The starting design is a 64-residue minibinder modelled against a bacterial cupin domain-containing protein.

Target sequence: MVIIEKLTDEQVNQKGIKNWPIWTKEASTFDWYYDSDEECLILEGEVDVKTDEGTYTIKAGDFVTFKKGLKCVWNVKKPIRKHYNFK

Starting design: GFPSMSDEAVREVIEEIKQLIEDGDYEEALEIFLLHNAAASNIDNMSLVQELHSLYKEILRKMQ

All structures and effects on binding described here are computed, not measured.

The binder sits mainly on the target's strands. Phe2, in its N-terminal loop, rests among target Thr24, Glu44, Pro79, Ile80 and Arg81. Helix 2 follows the target segment from Pro21 to Glu26, with hydrogen bonds from binder Asn37, Ala38, Ser41 and Asn42. On helix 3, binder Met46, Val49, Gln50 and His53 gather around target Trp32, while binder Tyr56 and Lys57 meet target Phe86.

## Trial 1: N37G + I43S + M46V

Once N37G + I43S + M46V is in the sequence, predicted affinity is higher, and this variant becomes the working design. Binder Gly37 gives up the asparagine's hydrogen bonds to target Ile22 and Tyr84, and the backbone bond between binder Ala38 and target Ile22 also disappears. Binder Ser43 keeps a main-chain bond to target Lys25. Binder Val46 stays against target Phe30 and Trp32 but no longer reaches Lys25. These losses do not explain the gain, and no single edit can be credited.

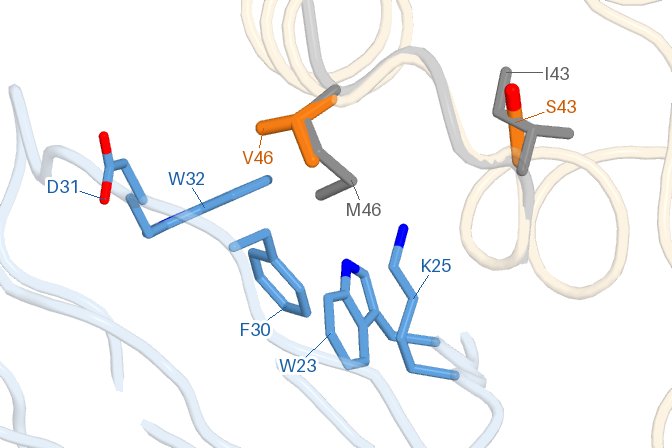
M46V and I43S near target Lys25, Phe30 and Trp32, with old side chains in gray, new ones in orange and target residues in blue. Dashes in these pictures mark polar contacts in a single prediction; the text follows the consensus of the predictions, so the two can differ.

## Trial 2: G1N + N42Q + Y56N

With G1N + N42Q + Y56N in place, predicted binding falls sharply, and the edits are dropped. The variant cannot be placed reliably on the target. In the working design, binder Gly1 only grazes the surface, but Asn42 bonds to the backbone of target Thr24 and Glu26, and binder Tyr56 lies against target Pro21 and Phe86. A longer amide at 42 or the missing ring at 56 could each be responsible.

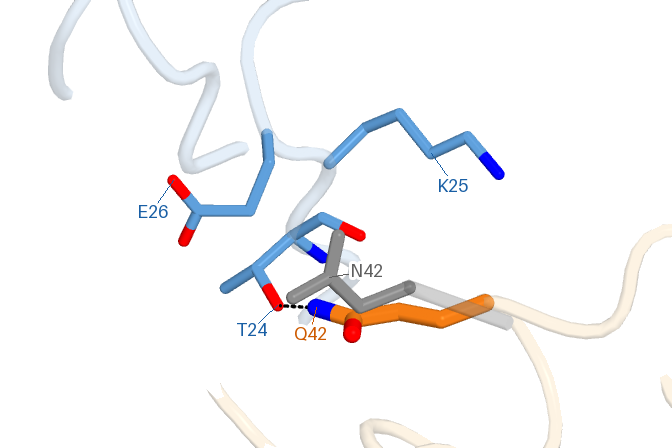
N42Q beside target Thr24, Lys25 and Glu26.

## Trial 3: F2H

Per the model, F2H probably impairs recognition of the target severely, so the working design keeps Phe2. The phenyl ring nestles against target Thr24, Pro79, Ile80 and Arg81, whereas the histidine variant has no dependable binding geometry. Because the edit stands alone, it suggests that a smaller, more polar ring cannot supply the hydrophobic contact this patch favors.

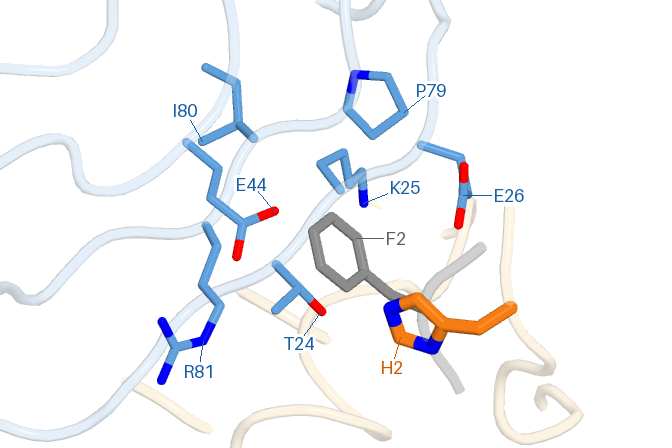
F2H, laid onto the earlier design's pose, with target Thr24, Pro79, Ile80 and Arg81.

## Trial 4: L34K + S54K

According to the prediction, the L34K + S54K variant binds the target better than the working design, and both edits are carried forward. Binder position 34 trades leucine's contact with target Pro21 for a light touch on Asn19. Binder Lys54 brushes target Asp35, where serine had no steady partner. Attraction to that aspartate may help, as may lysine's suitability for exposed helical sites, but such faint contacts leave the cause open.

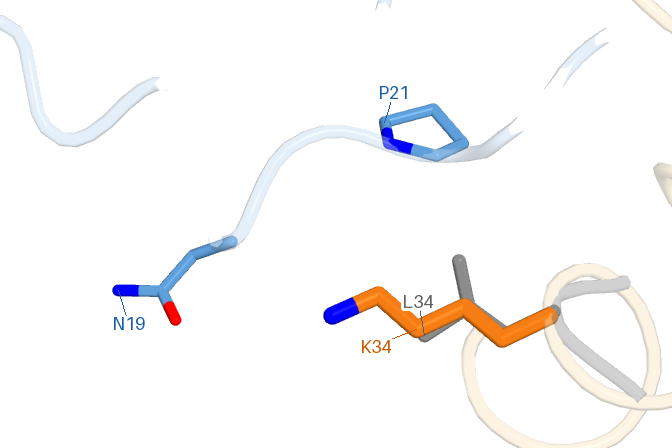
L34K near target Asn19 and Pro21.

## Trial 5: G37N + S41N

Once G37N + S41N is introduced, computed affinity is much lower, and neither edit is kept. Binder Ser41 lies against target Trp23 and hydrogen-bonds to Thr24 and Lys25. Asparagine there bonds instead to target Ile22 and Tyr84, the original partners of binder Asn37, and the restored Asn37 makes only glancing contacts. The two amides may compete for the same space, at the cost of the serine's bonds.

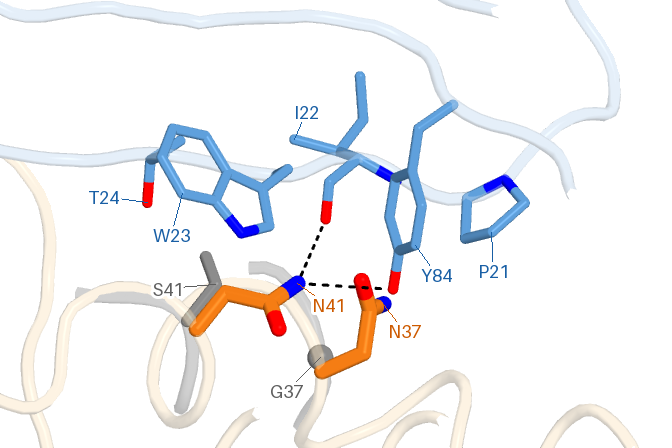
S41N and G37N with target Ile22, Trp23, Thr24 and Tyr84.

## Trial 6: F2K + V49I

With F2K + V49I in place, modelled binding drops steeply, and the working design stands. Binder Lys2 leaves the patch that phenylalanine covered and merely skims target Glu26, while binder Ile49 meets target Trp32 as valine did. The vacated patch is the likelier cause, since a flexible cation is a poor substitute for a flat ring beside target Arg81.

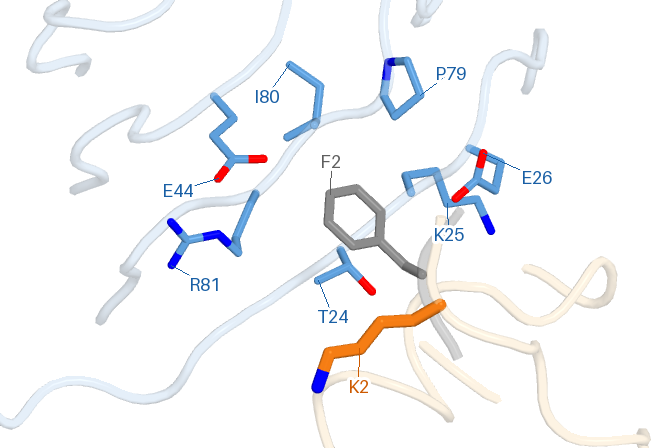
F2K with target Thr24, Glu26, Pro79 and Arg81.

## Trial 7: S41E + K57V

The model indicates that S41E + K57V probably weakens recognition greatly, and the pair is discarded. The binder shifts on the target. Its Glu41 bonds to target Trp23 in place of the serine's bonds to Thr24 and Lys25. Binder Val57 lies against target Pro21 and Tyr84, while binder Lys54 takes over the links to target Asp35, Ser36 and Phe86. Binder Phe2 loses contacts with target Thr24, Glu26 and Pro79, so the rearrangement seems to unsettle the N-terminal anchor too.

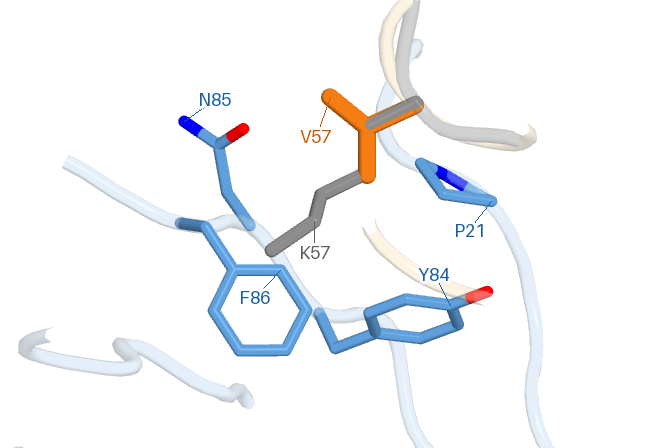
K57V, with the old binder laid onto the new pose, near target Pro21, Tyr84 and Phe86.

## Trial 8: F2E + V46M + H53M

The F2E + V46M + H53M variant is predicted to bind far worse than the working design and is set aside. Binder Glu2 forms a salt bridge with target Arg81 but loses Pro79 and Ile80. Binder Met46 regains target Lys25, and binder Met53 exchanges target Phe86 for Trp23. Hydrogen bonds from binder Gln50 and Tyr56 also disappear. The new charge pair apparently cannot offset the combined losses.

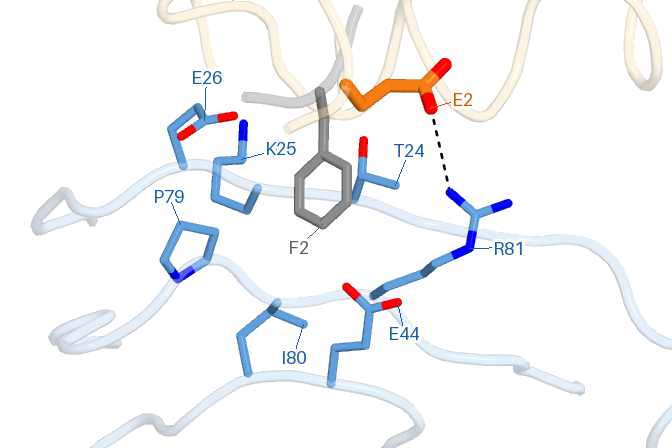
F2E with target Thr24, Pro79, Ile80 and Arg81.

## Trial 9: V49A

Once V49A is in the sequence, expected affinity is far lower, and valine is retained. Binder Val49 presses against target Trp32, and with alanine no trustworthy complex emerges. The edit removes just two methyl groups, which suggests that nonpolar bulk against this indole ring matters greatly, although an effect on the binder's own fold is also possible.

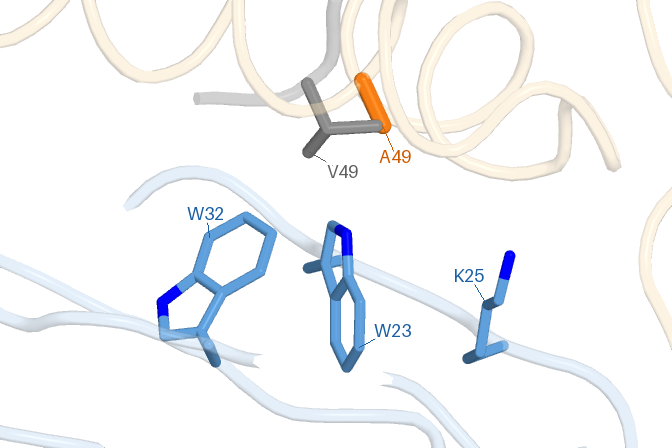
V49A near target Trp23, Lys25 and Trp32.

## Trial 10: S43I

With S43I in place, predicted binding rises, and this return to the starting residue joins the working design. Either residue bonds to target Lys25 through its backbone, so the local contact does not explain the gain. Farther away, binder Tyr56 now also leans on target Asn85. Isoleucine may steady the loop between helices 2 and 3. The result also suggests that the gain in trial 1 came from N37G, M46V or both.

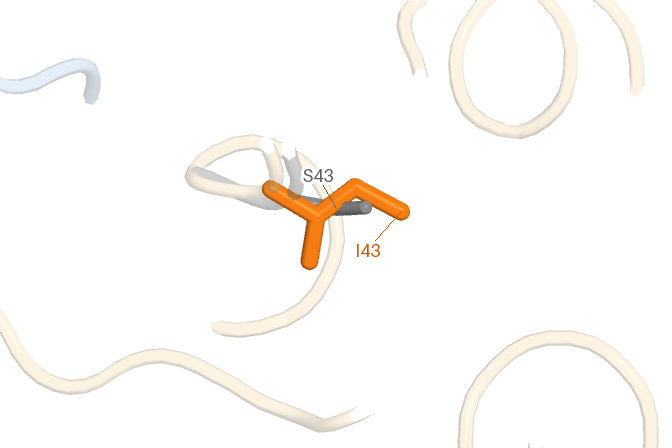
S43I, with no target residue close enough to be drawn.

## Trial 11: F2M + S41T

Per the model, F2M + S41T probably harms recognition substantially, and it is not adopted. Binder Met2 covers most of phenylalanine's patch but lacks the contact with target Glu44 and the backbone bond to Glu26. Binder Thr41 reproduces the serine's contacts. These modest changes hardly explain so large a loss, though methionine's flexibility or threonine's branching within a helix could contribute.

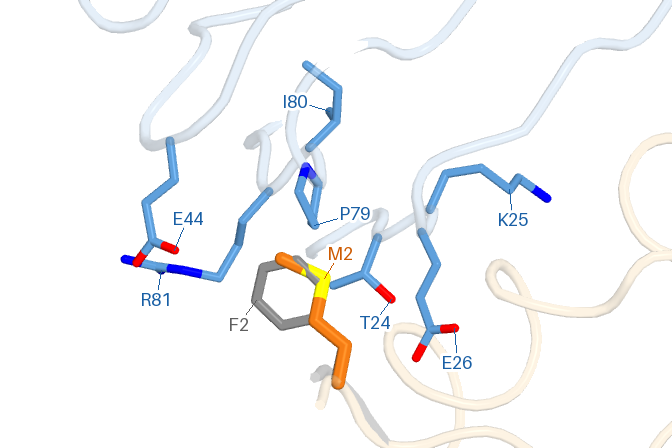
F2M with target Thr24, Glu26, Glu44 and Arg81.

## Trial 12: F2Q + K54G

According to the prediction, the F2Q + K54G variant binds much more weakly than the working design, which is unchanged. Its position on the target is uncertain. Glutamine puts a polar amide where the binder's phenyl ring met target Pro79 and Ile80. Binder Lys54 has only a marginal contact with target Asp35 to lose, but glycine there could loosen helix 3.

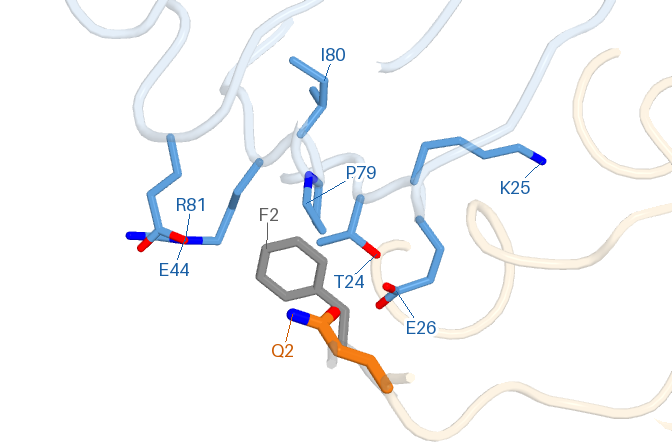
F2Q with target Glu44, Pro79, Ile80 and Arg81.

## Trial 13: A38L + N42Q

Once A38L + N42Q is introduced, modelled affinity is much lower, and both edits are dropped. No reliable arrangement of the two chains is found. In the working design, binder Ala38 sits against target Ile22, and binder Asn42 pairs backbone to backbone with target Thr24. So close an approach between helix and strand may leave little room for larger side chains.

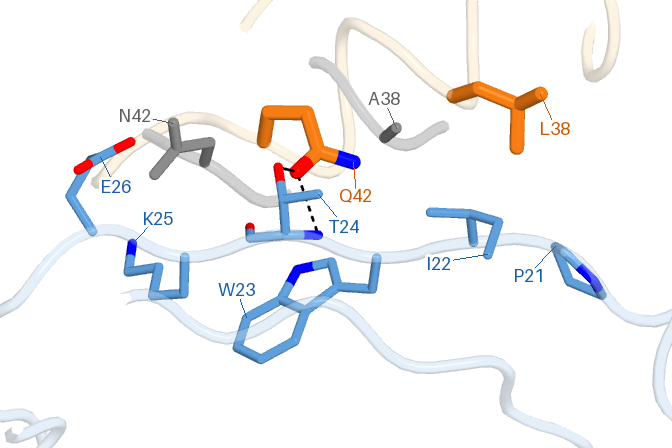
N42Q and A38L along target Ile22, Thr24, Lys25 and Glu26.

## Trial 14: F2V + A38L + K57L

With F2V + A38L + K57L in place, computed binding falls heavily, and the working design is retained. The complex is too uncertain for new contacts to be read. The binder loses its ring at position 2, gains bulk beside target Ile22, and gives up the charge that pairs with target Asp35. Any of these could contribute, even though all three replacements are hydrophobic.

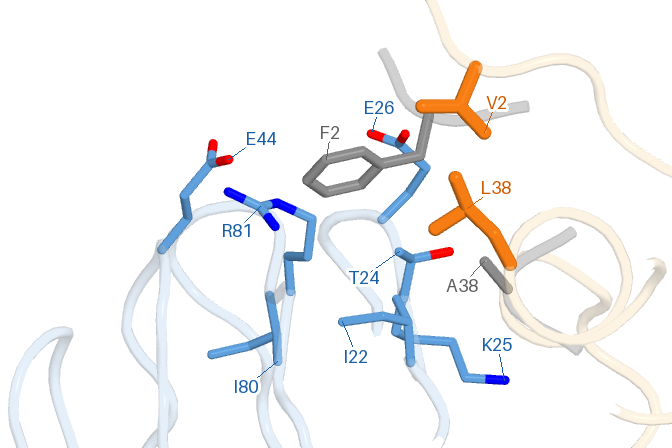
F2V and A38L, laid onto the earlier design's pose, with target Ile22, Thr24, Ile80 and Arg81.

## Trial 15: F33L + Y56Q

In the model, F33L + Y56Q probably impairs recognition severely, and the edits are not kept. The variant has no well-defined placement. Binder Phe33 and Tyr56 both rest on target Pro21, and the tyrosine also engages target Asn85 and Phe86. Aromatic faces pair well with proline rings, so removing both plausibly undoes this part of the interface.

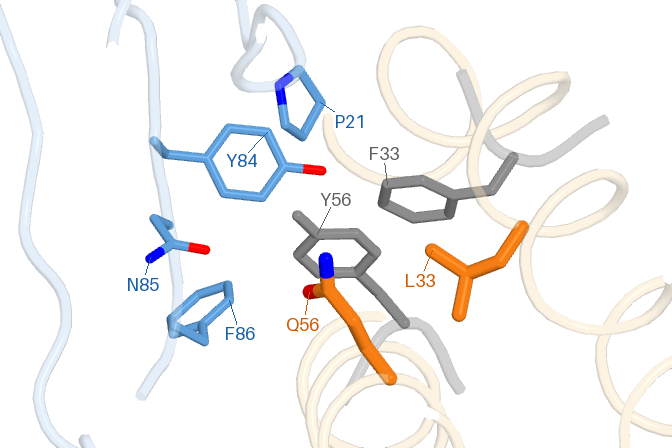
Y56Q and F33L around target Pro21, Asn85 and Phe86.

## Trial 16: Q50E

The Q50E variant is predicted to bind worse than the working design, so glutamine stays. Binder Glu50 still contacts target Trp32 but loses the hydrogen bond to the backbone of target Tyr33. The two side chains are similar in shape, and a likely reason is that a carboxylate cannot donate a hydrogen bond to a backbone carbonyl as an amide can.

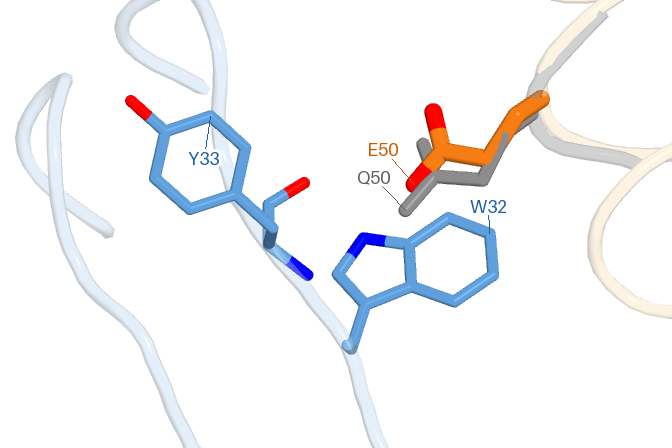
Q50E beside target Trp32 and Tyr33.

## Trial 17: A38I + S41T + K57W

Once A38I + S41T + K57W is in the sequence, predicted affinity is far lower, and the variant is discarded. It settles into no credible binding mode. Branched residues at binder positions 38 and 41 may crowd target Ile22 and Trp23 or strain helix 2, and tryptophan cannot replace the salt bridge from binder Lys57 to target Asp35. Their separate effects are unresolved.

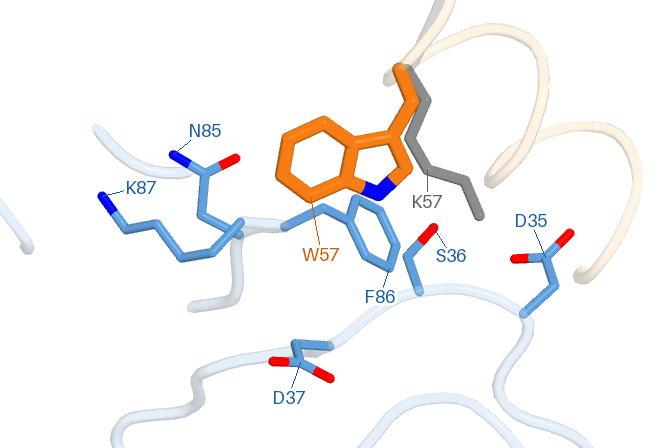
K57W, laid onto the earlier design's pose, with target Asp35, Ser36 and Phe86.

## Trial 18: I43S + V46M + H53M

With I43S + V46M + H53M in place, modelled binding falls sharply, and the working design stands. Binder Ser43 keeps the backbone bond to target Lys25, which binder Met46 also reaches. Binder Met53 retains histidine's aromatic neighbors and adds target Trp23, but loses the hydrogen bond to Tyr84. A bond that binder Lys34 now makes to the backbone of target Asn19 is lost as well. Since isoleucine outperforms serine at 43 in trial 10, the loss cannot be assigned to H53M alone.

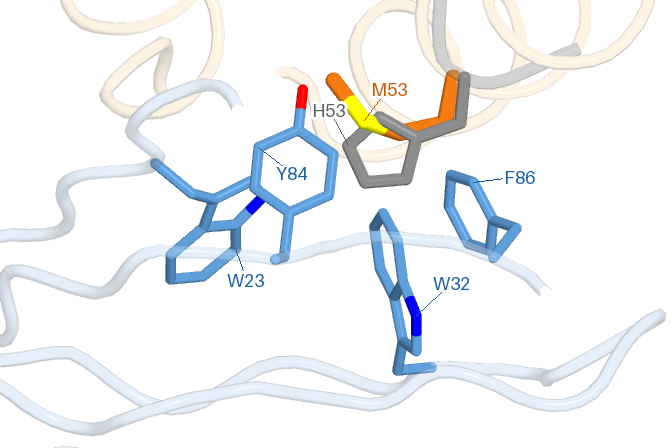
H53M among target Trp23, Trp32, Tyr84 and Phe86.

## What the predictions favor

The best design overall is the one from trial 10, which differs from the start by L34K + N37G + M46V + S54K. It is predicted to bind far better than the starting design, and its interface is modelled with confidence.

Final design: GFPSMSDEAVREVIEEIKQLIEDGDYEEALEIFKLHGAAASNIDNVSLVQELHKLYKEILRKMQ

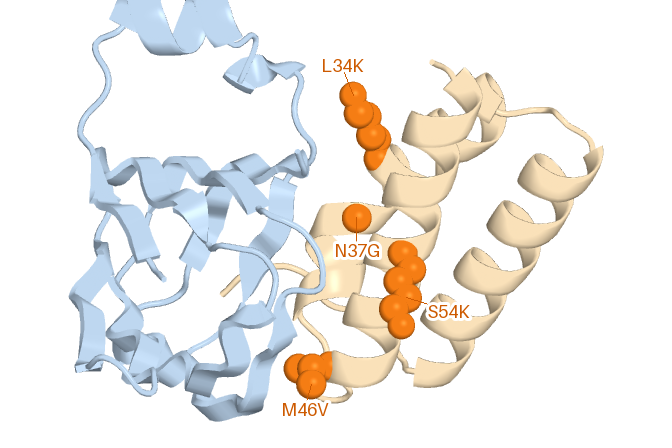
The whole final complex, with the target in pale blue, the binder in pale orange and side chains that differ from the start as orange spheres.

The predictions favor phenylalanine at binder position 2, against target Thr24, Pro79, Ile80 and Arg81. Every variant replacing it fares far worse, although only histidine is tested alone.

Along the target strand from Ile22 to Lys25, they favor compact binder residues: Ala38 for close approach, and Ser41 and Asn42 for hydrogen bonds to the target backbone. Isoleucine is preferred to serine at binder position 43.

Around target Trp32, single edits support the nonpolar bulk of binder Val49 and the amide of Gln50. Combined edits point less directly to binder His53 near target Tyr84, binder Phe33 and Tyr56 on target Pro21, and binder Lys57 opposite target Asp35. Binder Gly37 and Val46, like Lys34 and Lys54, are supported only as parts of their groups.

The changes to avoid in the binder, by these predictions, are replacing the aromatic anchors, enlarging positions 38, 41 or 42, shrinking Val49, making position 50 acidic, and removing the positive charge at 57.